The target, a thioredoxin from Archaea: MVELETLDSNSWKEFLSSPKAVLIIGKTGCISCDAWTRELSDWLGSDNPSTGVKFGKILLDAPRLTKFKIENQWIQNISILPHNSIFIDGKQVCQWPGKGIEKLQNHLDSSNISL
The starting design, a 69-residue minibinder: DEEERLERRVRRRSRRIRRKTERVWRRVRRRTSISRREFLRLVLFVLKYPPGDEAMEEELEILGELLIQ

Structure prediction before any mutation:
């Protein structure tokens, strides 16, 4: 069972330390963020070989995210939401804006992550 | 220049935020080597998406527990 986890102040650090993690950045009231969440959740619930990769989203307007923001200052440069990033063993290896399963798959492939 | 612009942006938020910002700054500058300019940039970054209640949510969680430890 693979689910898109909603991260908070207590869960983001352990999540990003996973061997393979995909992080989605959004905010409340963002229509495109909601659409991406639905599309991604549907894809994760389908018959796909995404085992071994954790998927999580964080809403920038969630409370008590100061440490998250300070440790992830690359977020300051984001101008378009939703935004995506791949972490391998706690280190960010790429990021890209926008939604789309095909784009996600391309970035996973480029990061040598087999689905 | 940039620091001046950041000072103005903090001042525009509210008098309370300005006071809390200075309170945190005094603690941070004694414990870290962060510049005033970078400190203000971080405060404004964290404040860009505040939670429903405004405030400096416990002085930005004691500014990331003095910049992460």
């Amino acid at each position: 069972m693979v689910e898109l986890e909603t991260l908070d102040s207590n869960s983001w650090k352990e999540f990003l330390s996973s061997p393979k993690a995909v992080l989605i950045i959004g905010k409340t009231g963002c229509i495109s963020c909601d659409a991406w969440t639905r599309e991604l959740s549907d894809w994760l619930g389908s018959d796909n070989p995404s085992t071994g990769v954790k998927f999580g989203k964080i809403l920038l307007d969630a409370p008590r995210l100061t440490k998250f923001k300070i440790e992830n200052q690359w977020i300051q440069n984001i101008s378009i939401l939703p935004h995506n990033s791949i972490f391998i063993d706690g280190k960010q290896v790429c990021q890209w804006p926008g939604k789309g399963i095909e784009k996600l798959q391309n970035h996973l492939d480029s990061s040598n992550i087999s689905l | 220049d940039e620091e001046e612009r950041l000072e103005r942006r903090v001042r525009r938020r509210s008098r309370r935020i300005r006071r809390k910002t200075e309170r945190v700054w005094r603690r941070v500058r004694r414990r870290t080597s962060i510049s005033r300019r970078e400190f203000l940039r971080l405060v404004l970054f964290v404040l860009k998406y505040p939670p429903g209640d405004e405030a400096m949510e416990e002085e930005l969680e004691i500014l990331g527990e003095l910049l992460i430890q």

Thioredoxins are small redox proteins that use a pair of cysteines to exchange disulfides with their partners. The surface in play here is mostly one target helix, from Thr66 to Gln76, plus the loops around it: Leu60 to Leu65 on one side, Ile78 and Leu81 on the other, with Lys27 close by. It is a mixed surface. Ile70 and Ile75 offer grease, Lys67, Lys69 and Arg64 carry positive charge, and Gln73 and Gln76 are polar.

The binder meets it with its third and fourth helices and the loop between them. From helix 3, Leu42, Phe45 and Val46 lie against the target helix. In the loop, Tyr49 sits over Lys27, Leu60 and Asp61. From helix 4, Leu63 and Leu67 reach Ile70, while Glu57, Glu58, Glu61 and Glu65 face Arg64, Lys67 and their surroundings.

All of this, the structures and the binding calls alike, comes out of structure prediction; nobody has measured any of it.

Each mutant below is compared with the current lead, which at first is the starting design.

### Mutant 1: Val46Gln

Relative to the current lead, Val46Gln is predicted to weaken the association with the target. Val46 is on binder helix 3, where its side chain lies against target Thr66 and Lys69 and its backbone hydrogen-bonds to Lys69. Gln46 still touches both residues, but that backbone hydrogen bond is gone. Nearby, Leu42 lets go of Gln73 and Glu57 loses Arg64, while Glu59 picks up hydrogen bonds to Arg64 and Thr66. A plausible reason for the drop is that a polar side chain is a poorer fit than a compact greasy one here. The starting design remains the lead.

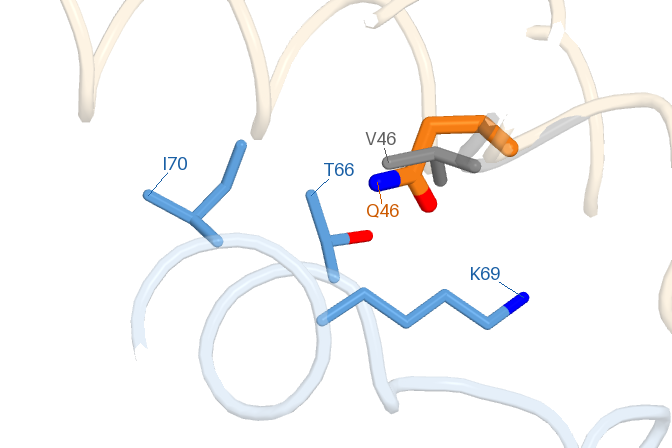
Close-up of Val46Gln, with the old side chain in gray, the new one in orange and target residues Thr66, Lys69 and Ile70 in blue. Here and below, any dashes link polar atoms that lie close in one sampled model; the text goes by what most predictions agree on, which may be fewer bonds.

### Mutant 2: Leu60Glu

What happens to predicted binding with Leu60Glu is that it goes down sharply. Leu60 is on binder helix 4 and makes only marginal contact with target Thr66; Glu60 makes no lasting contact at all. The whole pose moves, with Tyr49 reaching Leu81 and Glu59 hydrogen-bonding to Arg64 and Thr66, while Glu57 and Glu61 lose their hydrogen bonds to Arg64. So little contact is lost at position 60 itself that the interface doesn't explain the size of the fall. Perhaps this leucine matters more to the binder's own packing, where a charge would be unwelcome. The lead is unchanged.

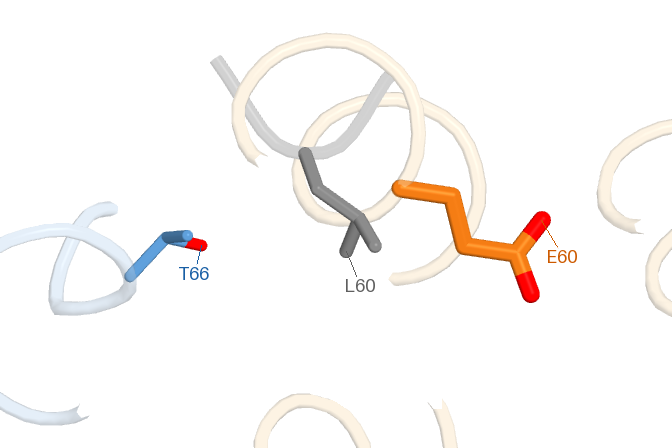
Close-up of Leu60Glu beside target residue Thr66.

### Mutant 3: Phe45Asp

In the Phe45Asp mutant, the modelled interaction with the target is about as good as before. Phe45, on helix 3, covers target Lys69, Ile75 and Gln76. Asp45 keeps only Gln76. The pose shifts, and other residues take up some of the work: Leu42 and Val46 both move onto Ile70, and Lys48 gains a hydrogen bond to the backbone of Gln76. Those new contacts may offset the lost aromatic surface, though the model can't prove the trade. With no gain, the substitution isn't carried forward.

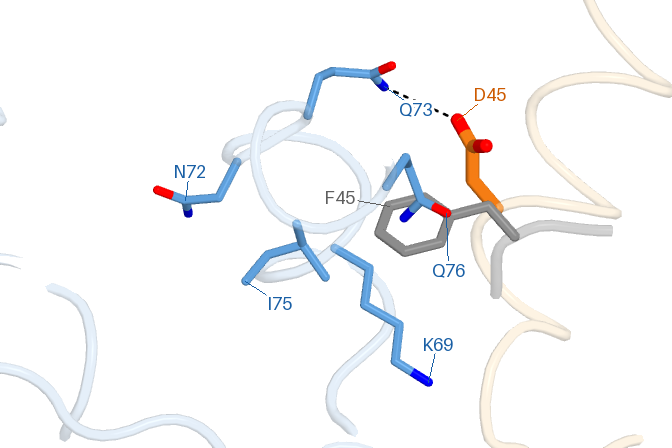
Close-up of Phe45Asp with target residues Lys69, Asn72, Gln73, Ile75 and Gln76.

### Mutant 4: Gly64Tyr

The likely effect of Gly64Tyr, according to the prediction, is that binding gets much weaker. Gly64 is on helix 4, just grazing target Thr66, Lys67 and Ile70. With Tyr64, the model no longer settles on a reliable way of docking, so there are no new contacts to read. Size is the obvious suspect: glycine has no side chain, and a bulky tyrosine probably can't be fitted in where the two proteins run this close. The lead stays put.

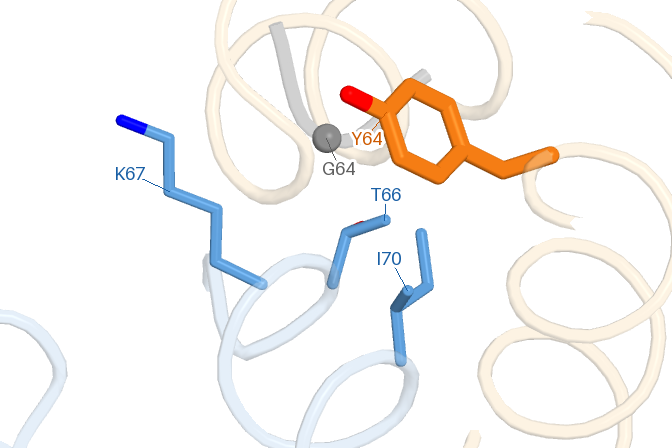
Gly64Tyr laid onto the earlier design's pose, near target residues Thr66, Lys67 and Ile70.

### Mutant 5: Leu63Ala

Relative to the current lead, Leu63Ala is expected to weaken the association with the target. Leu63 is a helix 4 residue that rests against target Ile70. Ala63 still touches Ile70, but with a much smaller side chain. The pose adjusts: Ile62 reaches Thr66 and Leu66 reaches Lys67 and Ile70, while Val46 leaves Lys69 and Glu57 leaves Arg64. The likely reason for the loss is reduced greasy surface against Ile70, which the neighbours don't fully make up. Leu63 stays.

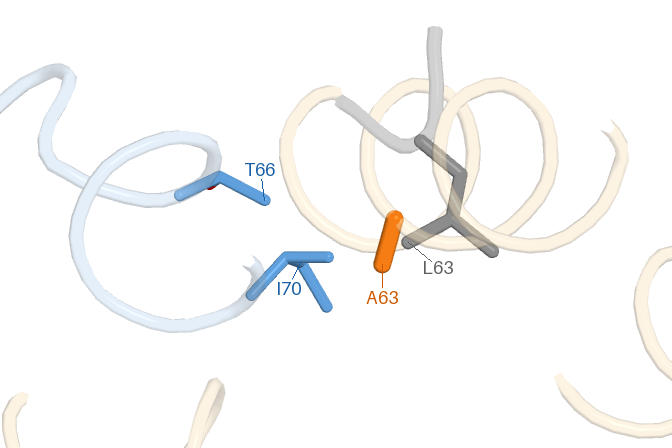
Close-up of Leu63Ala with target residues Thr66 and Ile70.

### Mutant 6: Tyr49Arg

What happens to predicted binding with Tyr49Arg is that it drops a long way. Tyr49 is in the loop between helices 3 and 4, lying over target Lys27, Leu60 and Asp61. With Arg49 the model finds no dependable arrangement, so whether the arginine could pair with Asp61 is left unanswered. An inference that fits is that this spot needs the broad aromatic ring, and that a positive charge near Lys27 doesn't replace it. The lead keeps Tyr49.

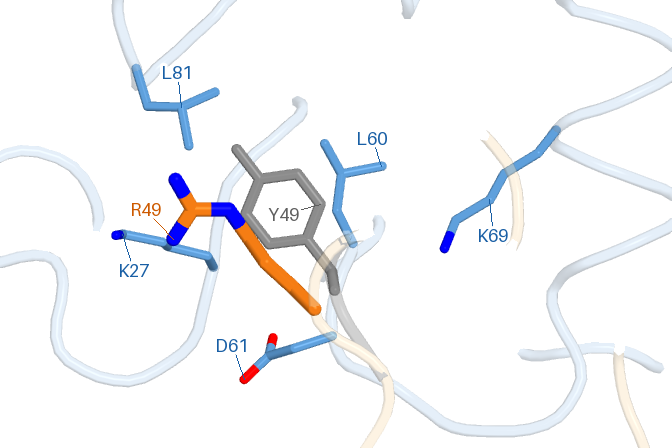
Close-up of Tyr49Arg with target residues Lys27, Leu60, Asp61, Lys69 and Leu81.

### Mutant 7: Phe45Gln

In the Phe45Gln mutant, the interaction with the target is predicted to be preserved, much as with aspartate at this position. Gln45 gives up Ile75 but hydrogen-bonds to the backbone of target Lys69 and lies against Gln73 and Gln76. Leu42 and Val46 again move onto Ile70, and the backbone of Lys48 hydrogen-bonds to Lys69. A polar side chain can plausibly get by here because its neighbours on the target include polar glutamines. The phenylalanine is kept, since nothing is gained.

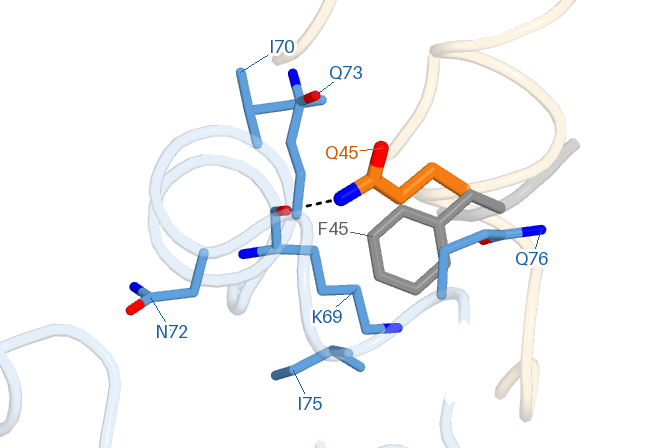
Close-up of Phe45Gln with target residues Lys69, Ile70, Asn72, Gln73, Ile75 and Gln76.

### Mutant 8: Leu60Lys

The likely effect of Leu60Lys is that binding gets far weaker, again by prediction only. This is the helix 4 position that makes only slight contact with target Thr66. Lys60 leaves the model without a trustworthy pose. Glutamate and lysine carry opposite charges and both fare badly, so the sign of the charge is probably not the issue; losing a greasy side chain is the simpler reading. The lead keeps Leu60.

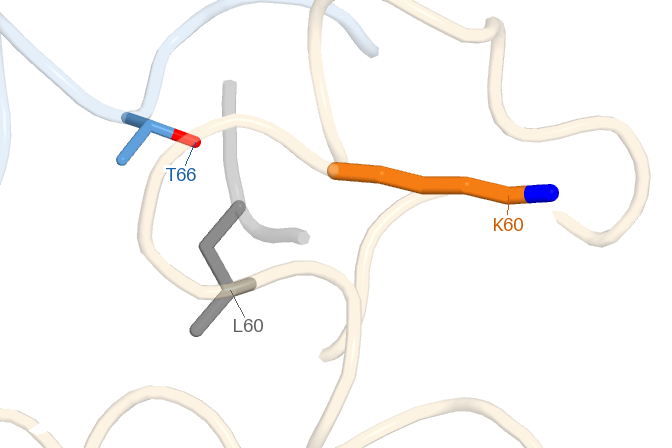
Close-up of Leu60Lys beside target residue Thr66.

### Mutant 9: Arg41Thr

Relative to the current lead, Arg41Thr is not predicted to alter the association with the target appreciably. Arg41, on helix 3, only skims target Gln76, and the shorter Thr41 does the same. Elsewhere the pose shifts: Leu42 leaves Gln73, Val46 leaves Lys69 and Glu57 drops its hydrogen bond to Arg64, while Glu59 hydrogen-bonds to Arg64 and Thr66 and Ile62 reaches Thr66. A side chain doing so little is, reasonably enough, cheap to replace. The lead is still the starting design.

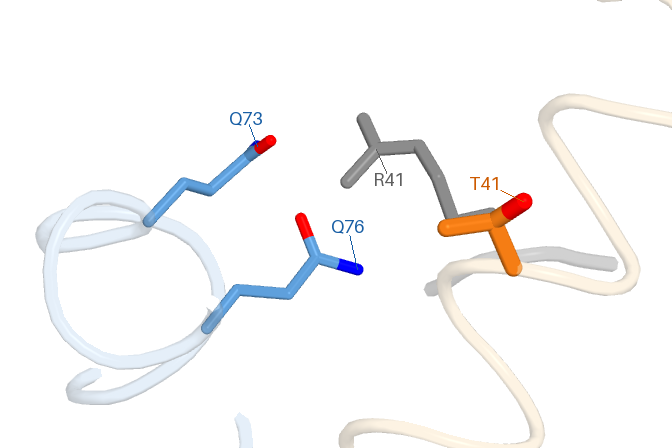
Close-up of Arg41Thr with target residues Gln73 and Gln76.

### Mutant 10: Val46Asn

What happens to predicted binding with Val46Asn is that it goes down steeply. Asn46 keeps its contact with target Thr66 but loses Lys69 entirely, both the side-chain contact and the backbone hydrogen bond. The other changes resemble those of Val46Gln, including Glu59 turning to Arg64 and Thr66. Asparagine is polar like glutamine but shorter, which may be why it holds on to less and fares worse. Val46 remains.

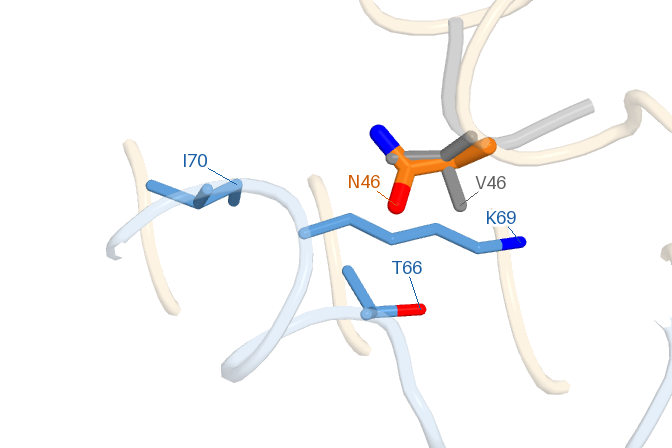
Close-up of Val46Asn with target residues Thr66, Lys69 and Ile70.

### Mutant 11: Leu63His

In the Leu63His mutant, the modelled interaction with the target is severely weakened. Leu63 is the helix 4 residue resting on target Ile70, and with His63 no reliable pose comes back. Histidine isn't small, so lost bulk alone is a weak explanation; its polarity beside a greasy isoleucine is a better one. The lead doesn't change.

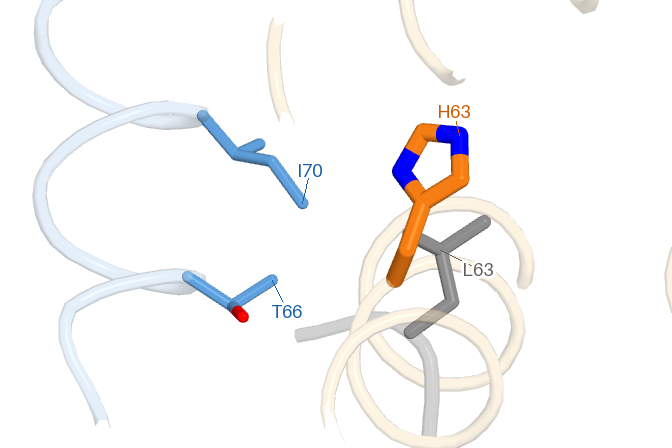
Close-up of Leu63His with target residues Thr66 and Ile70.

### Mutant 12: Leu63Asn

The likely effect of Leu63Asn is that binding gets much weaker, as far as the prediction can tell. As with histidine, the model can't place the binder dependably. Compare alanine at this position: it is smaller than asparagine, yet it keeps a pose and loses less. That suggests polarity costs more than missing size opposite Ile70. Leu63 stays.

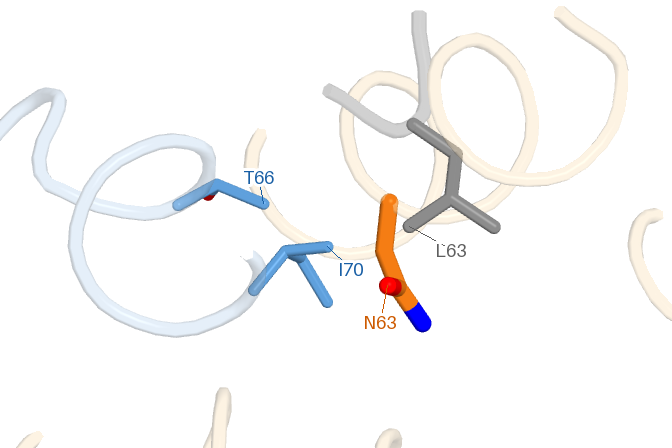
Close-up of Leu63Asn with target residues Thr66 and Ile70.

### Mutant 13: Leu42Val

Relative to the current lead, Leu42Val is predicted to leave the association with the target about where it was. Leu42, on helix 3, lies against target Gln73; Val42 gives that up and only brushes Ile70. As the pose shifts, Tyr49 reaches Leu81 and Glu59 hydrogen-bonds to the backbone of Arg64 and Thr66, while Val46 leaves Lys69 and Glu57 leaves Arg64. Valine is still greasy, just smaller, so a mild effect is unsurprising. The substitution isn't adopted.

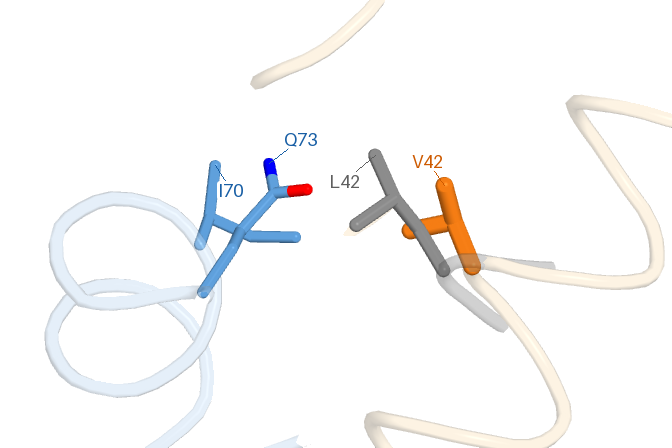
Close-up of Leu42Val with target residues Ile70 and Gln73.

### Mutant 14: Lys48Arg

What happens to predicted binding with Lys48Arg is that it goes up. Lys48 is in the loop after helix 3 and has no steady contact with the target. Arg48 hydrogen-bonds to the backbone of target Ile78. Tyr49 also reaches Leu81, and Glu59 hydrogen-bonds to Arg64 and Thr66, while Leu42 loses Gln73, Val46 loses Lys69 and Glu57 loses its hydrogen bond to Arg64. The positive charge is retained, so the new hydrogen bond is a reasonable candidate for the gain, though the shifted pose may contribute. Lys48Arg becomes the current lead.

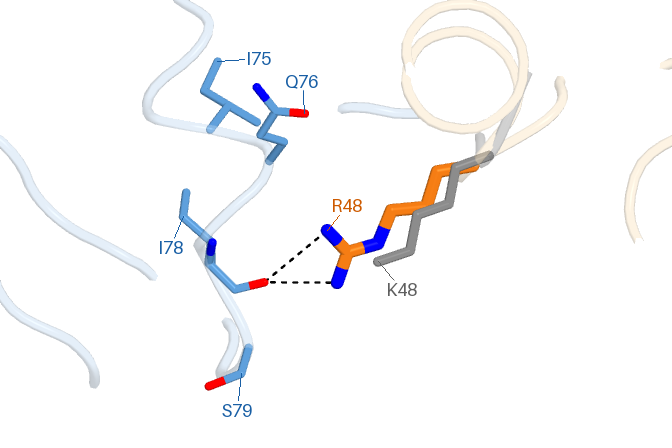
Close-up of Lys48Arg with target residues Ile75, Gln76, Ile78 and Ser79.

### Mutant 15: Glu59Asp

In the Glu59Asp mutant, built on Lys48Arg, the interaction with the target is predicted to be strengthened. Glu59, on helix 4, hydrogen-bonds to target Arg64 and Thr66 in the current lead. Asp59 keeps the hydrogen bond to the backbone of Arg64, and those to Thr66 from both its backbone and its side chain; only the side chain's bond to the backbone of Thr66 goes. Glu58 now lies against Arg64, and Leu63 against Thr66. The shorter acid keeps its charge and may simply let the neighbours sit closer. The lead now carries Lys48Arg and Glu59Asp.

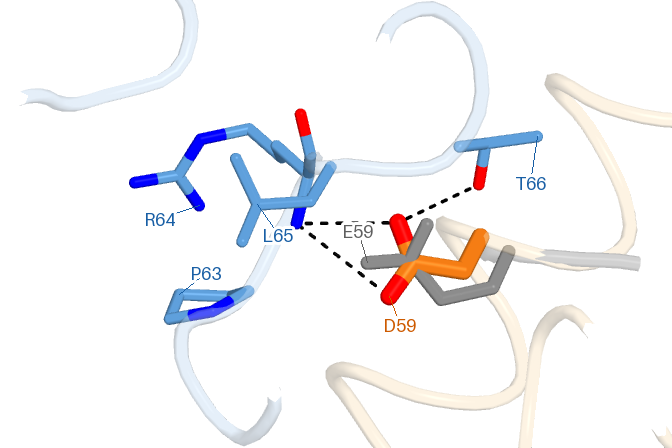
Close-up of Glu59Asp with target residues Pro63, Arg64, Leu65 and Thr66.

### Mutant 16: Leu66Ile

The likely effect of Leu66Ile is that binding gets neither clearly stronger nor clearly weaker in the prediction. Leu66, on helix 4, touches target Thr66 and Lys67; Ile66 keeps only Lys67. Both side chains are greasy and the same size, which fits a near-tie. The lead keeps Leu66.

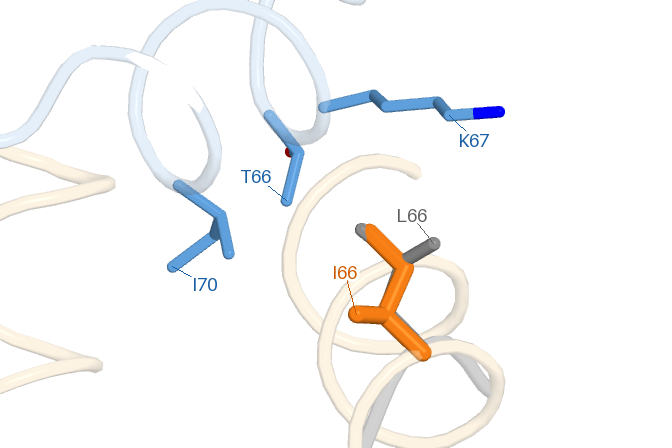
Close-up of Leu66Ile with target residues Thr66, Lys67 and Ile70.

### Mutant 17: Pro50Leu

Relative to the current lead, Pro50Leu is predicted to strengthen the association with the target. Pro50 follows Tyr49 in the loop and hardly meets target Asp61; Leu50 lies against it properly. Two hydrogen bonds disappear, from Arg48 to the backbone of Ile78 and from the Asp59 side chain to Thr66. Greater side-chain reach may account for the gain, but the contacts, with losses as well as a gain, don't settle it. Pro50Leu joins the other two substitutions in the lead.

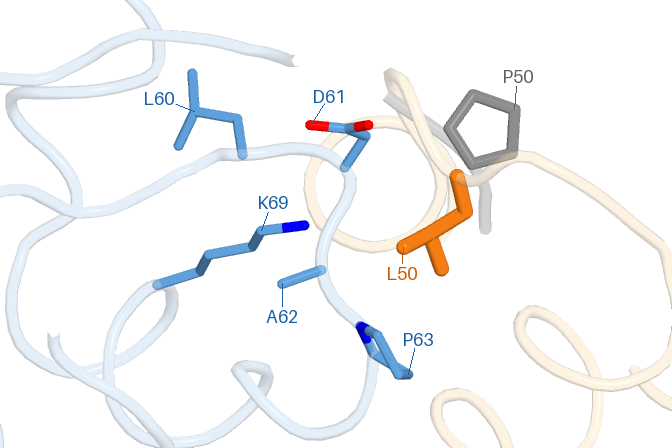
Close-up of Pro50Leu with target residues Leu60, Asp61, Ala62, Pro63 and Lys69.

### The final design

The best design overall carries Lys48Arg, Glu59Asp and Pro50Leu, and is predicted to bind far better than the starting design: DEEERLERRVRRRSRRIRRKTERVWRRVRRRTSISRREFLRLVLFVLRYLPGDEAMEEDLEILGELLIQ

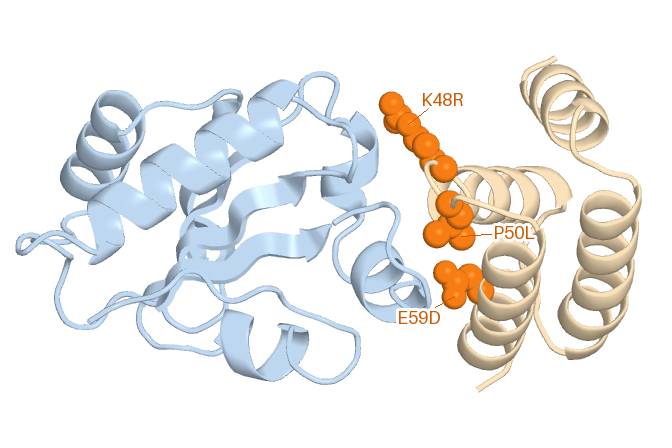
The whole final complex, with the target in pale blue, the binder in pale orange, and the side chains that differ from the start as orange spheres.

### What this target wants from a binder

The predictions favor a greasy core facing the target helix. Position 63 wants a full-sized greasy side chain against Ile70 and Thr66: alanine costs something, histidine and asparagine far more. Position 46 favors valine over glutamine or asparagine, beside Thr66, Ile70 and Lys69. Position 60 also favors leucine over either charge, though its target contacts don't say why.

In the loop, the predictions favor keeping the aromatic Tyr49 over Lys27, Leu60 and Asp61; arginine is the only replacement tried, and it fares very badly. They also prefer leucine to proline at position 50, and arginine to lysine at 48, although the final model no longer shows the hydrogen bond that arginine first made. Near Arg64 and Thr66, a short acid at position 59 does better than a longer one, with Glu58 forming a salt bridge to Arg64.

Avoid bulk at position 64, where tyrosine is predicted to ruin the fit. Positions 41, 42, 45 and 66 tolerate the changes tried, so they are sensible places to vary, with the caveat that they were tested before the final design existed, and Arg41 now hydrogen-bonds to Gln73 and Gln76.

Finally, don't judge a mutant by one contact. Glu57 loses its hydrogen bond to Arg64 in mutants predicted to be better, worse and unchanged, so that bond alone is a poor guide.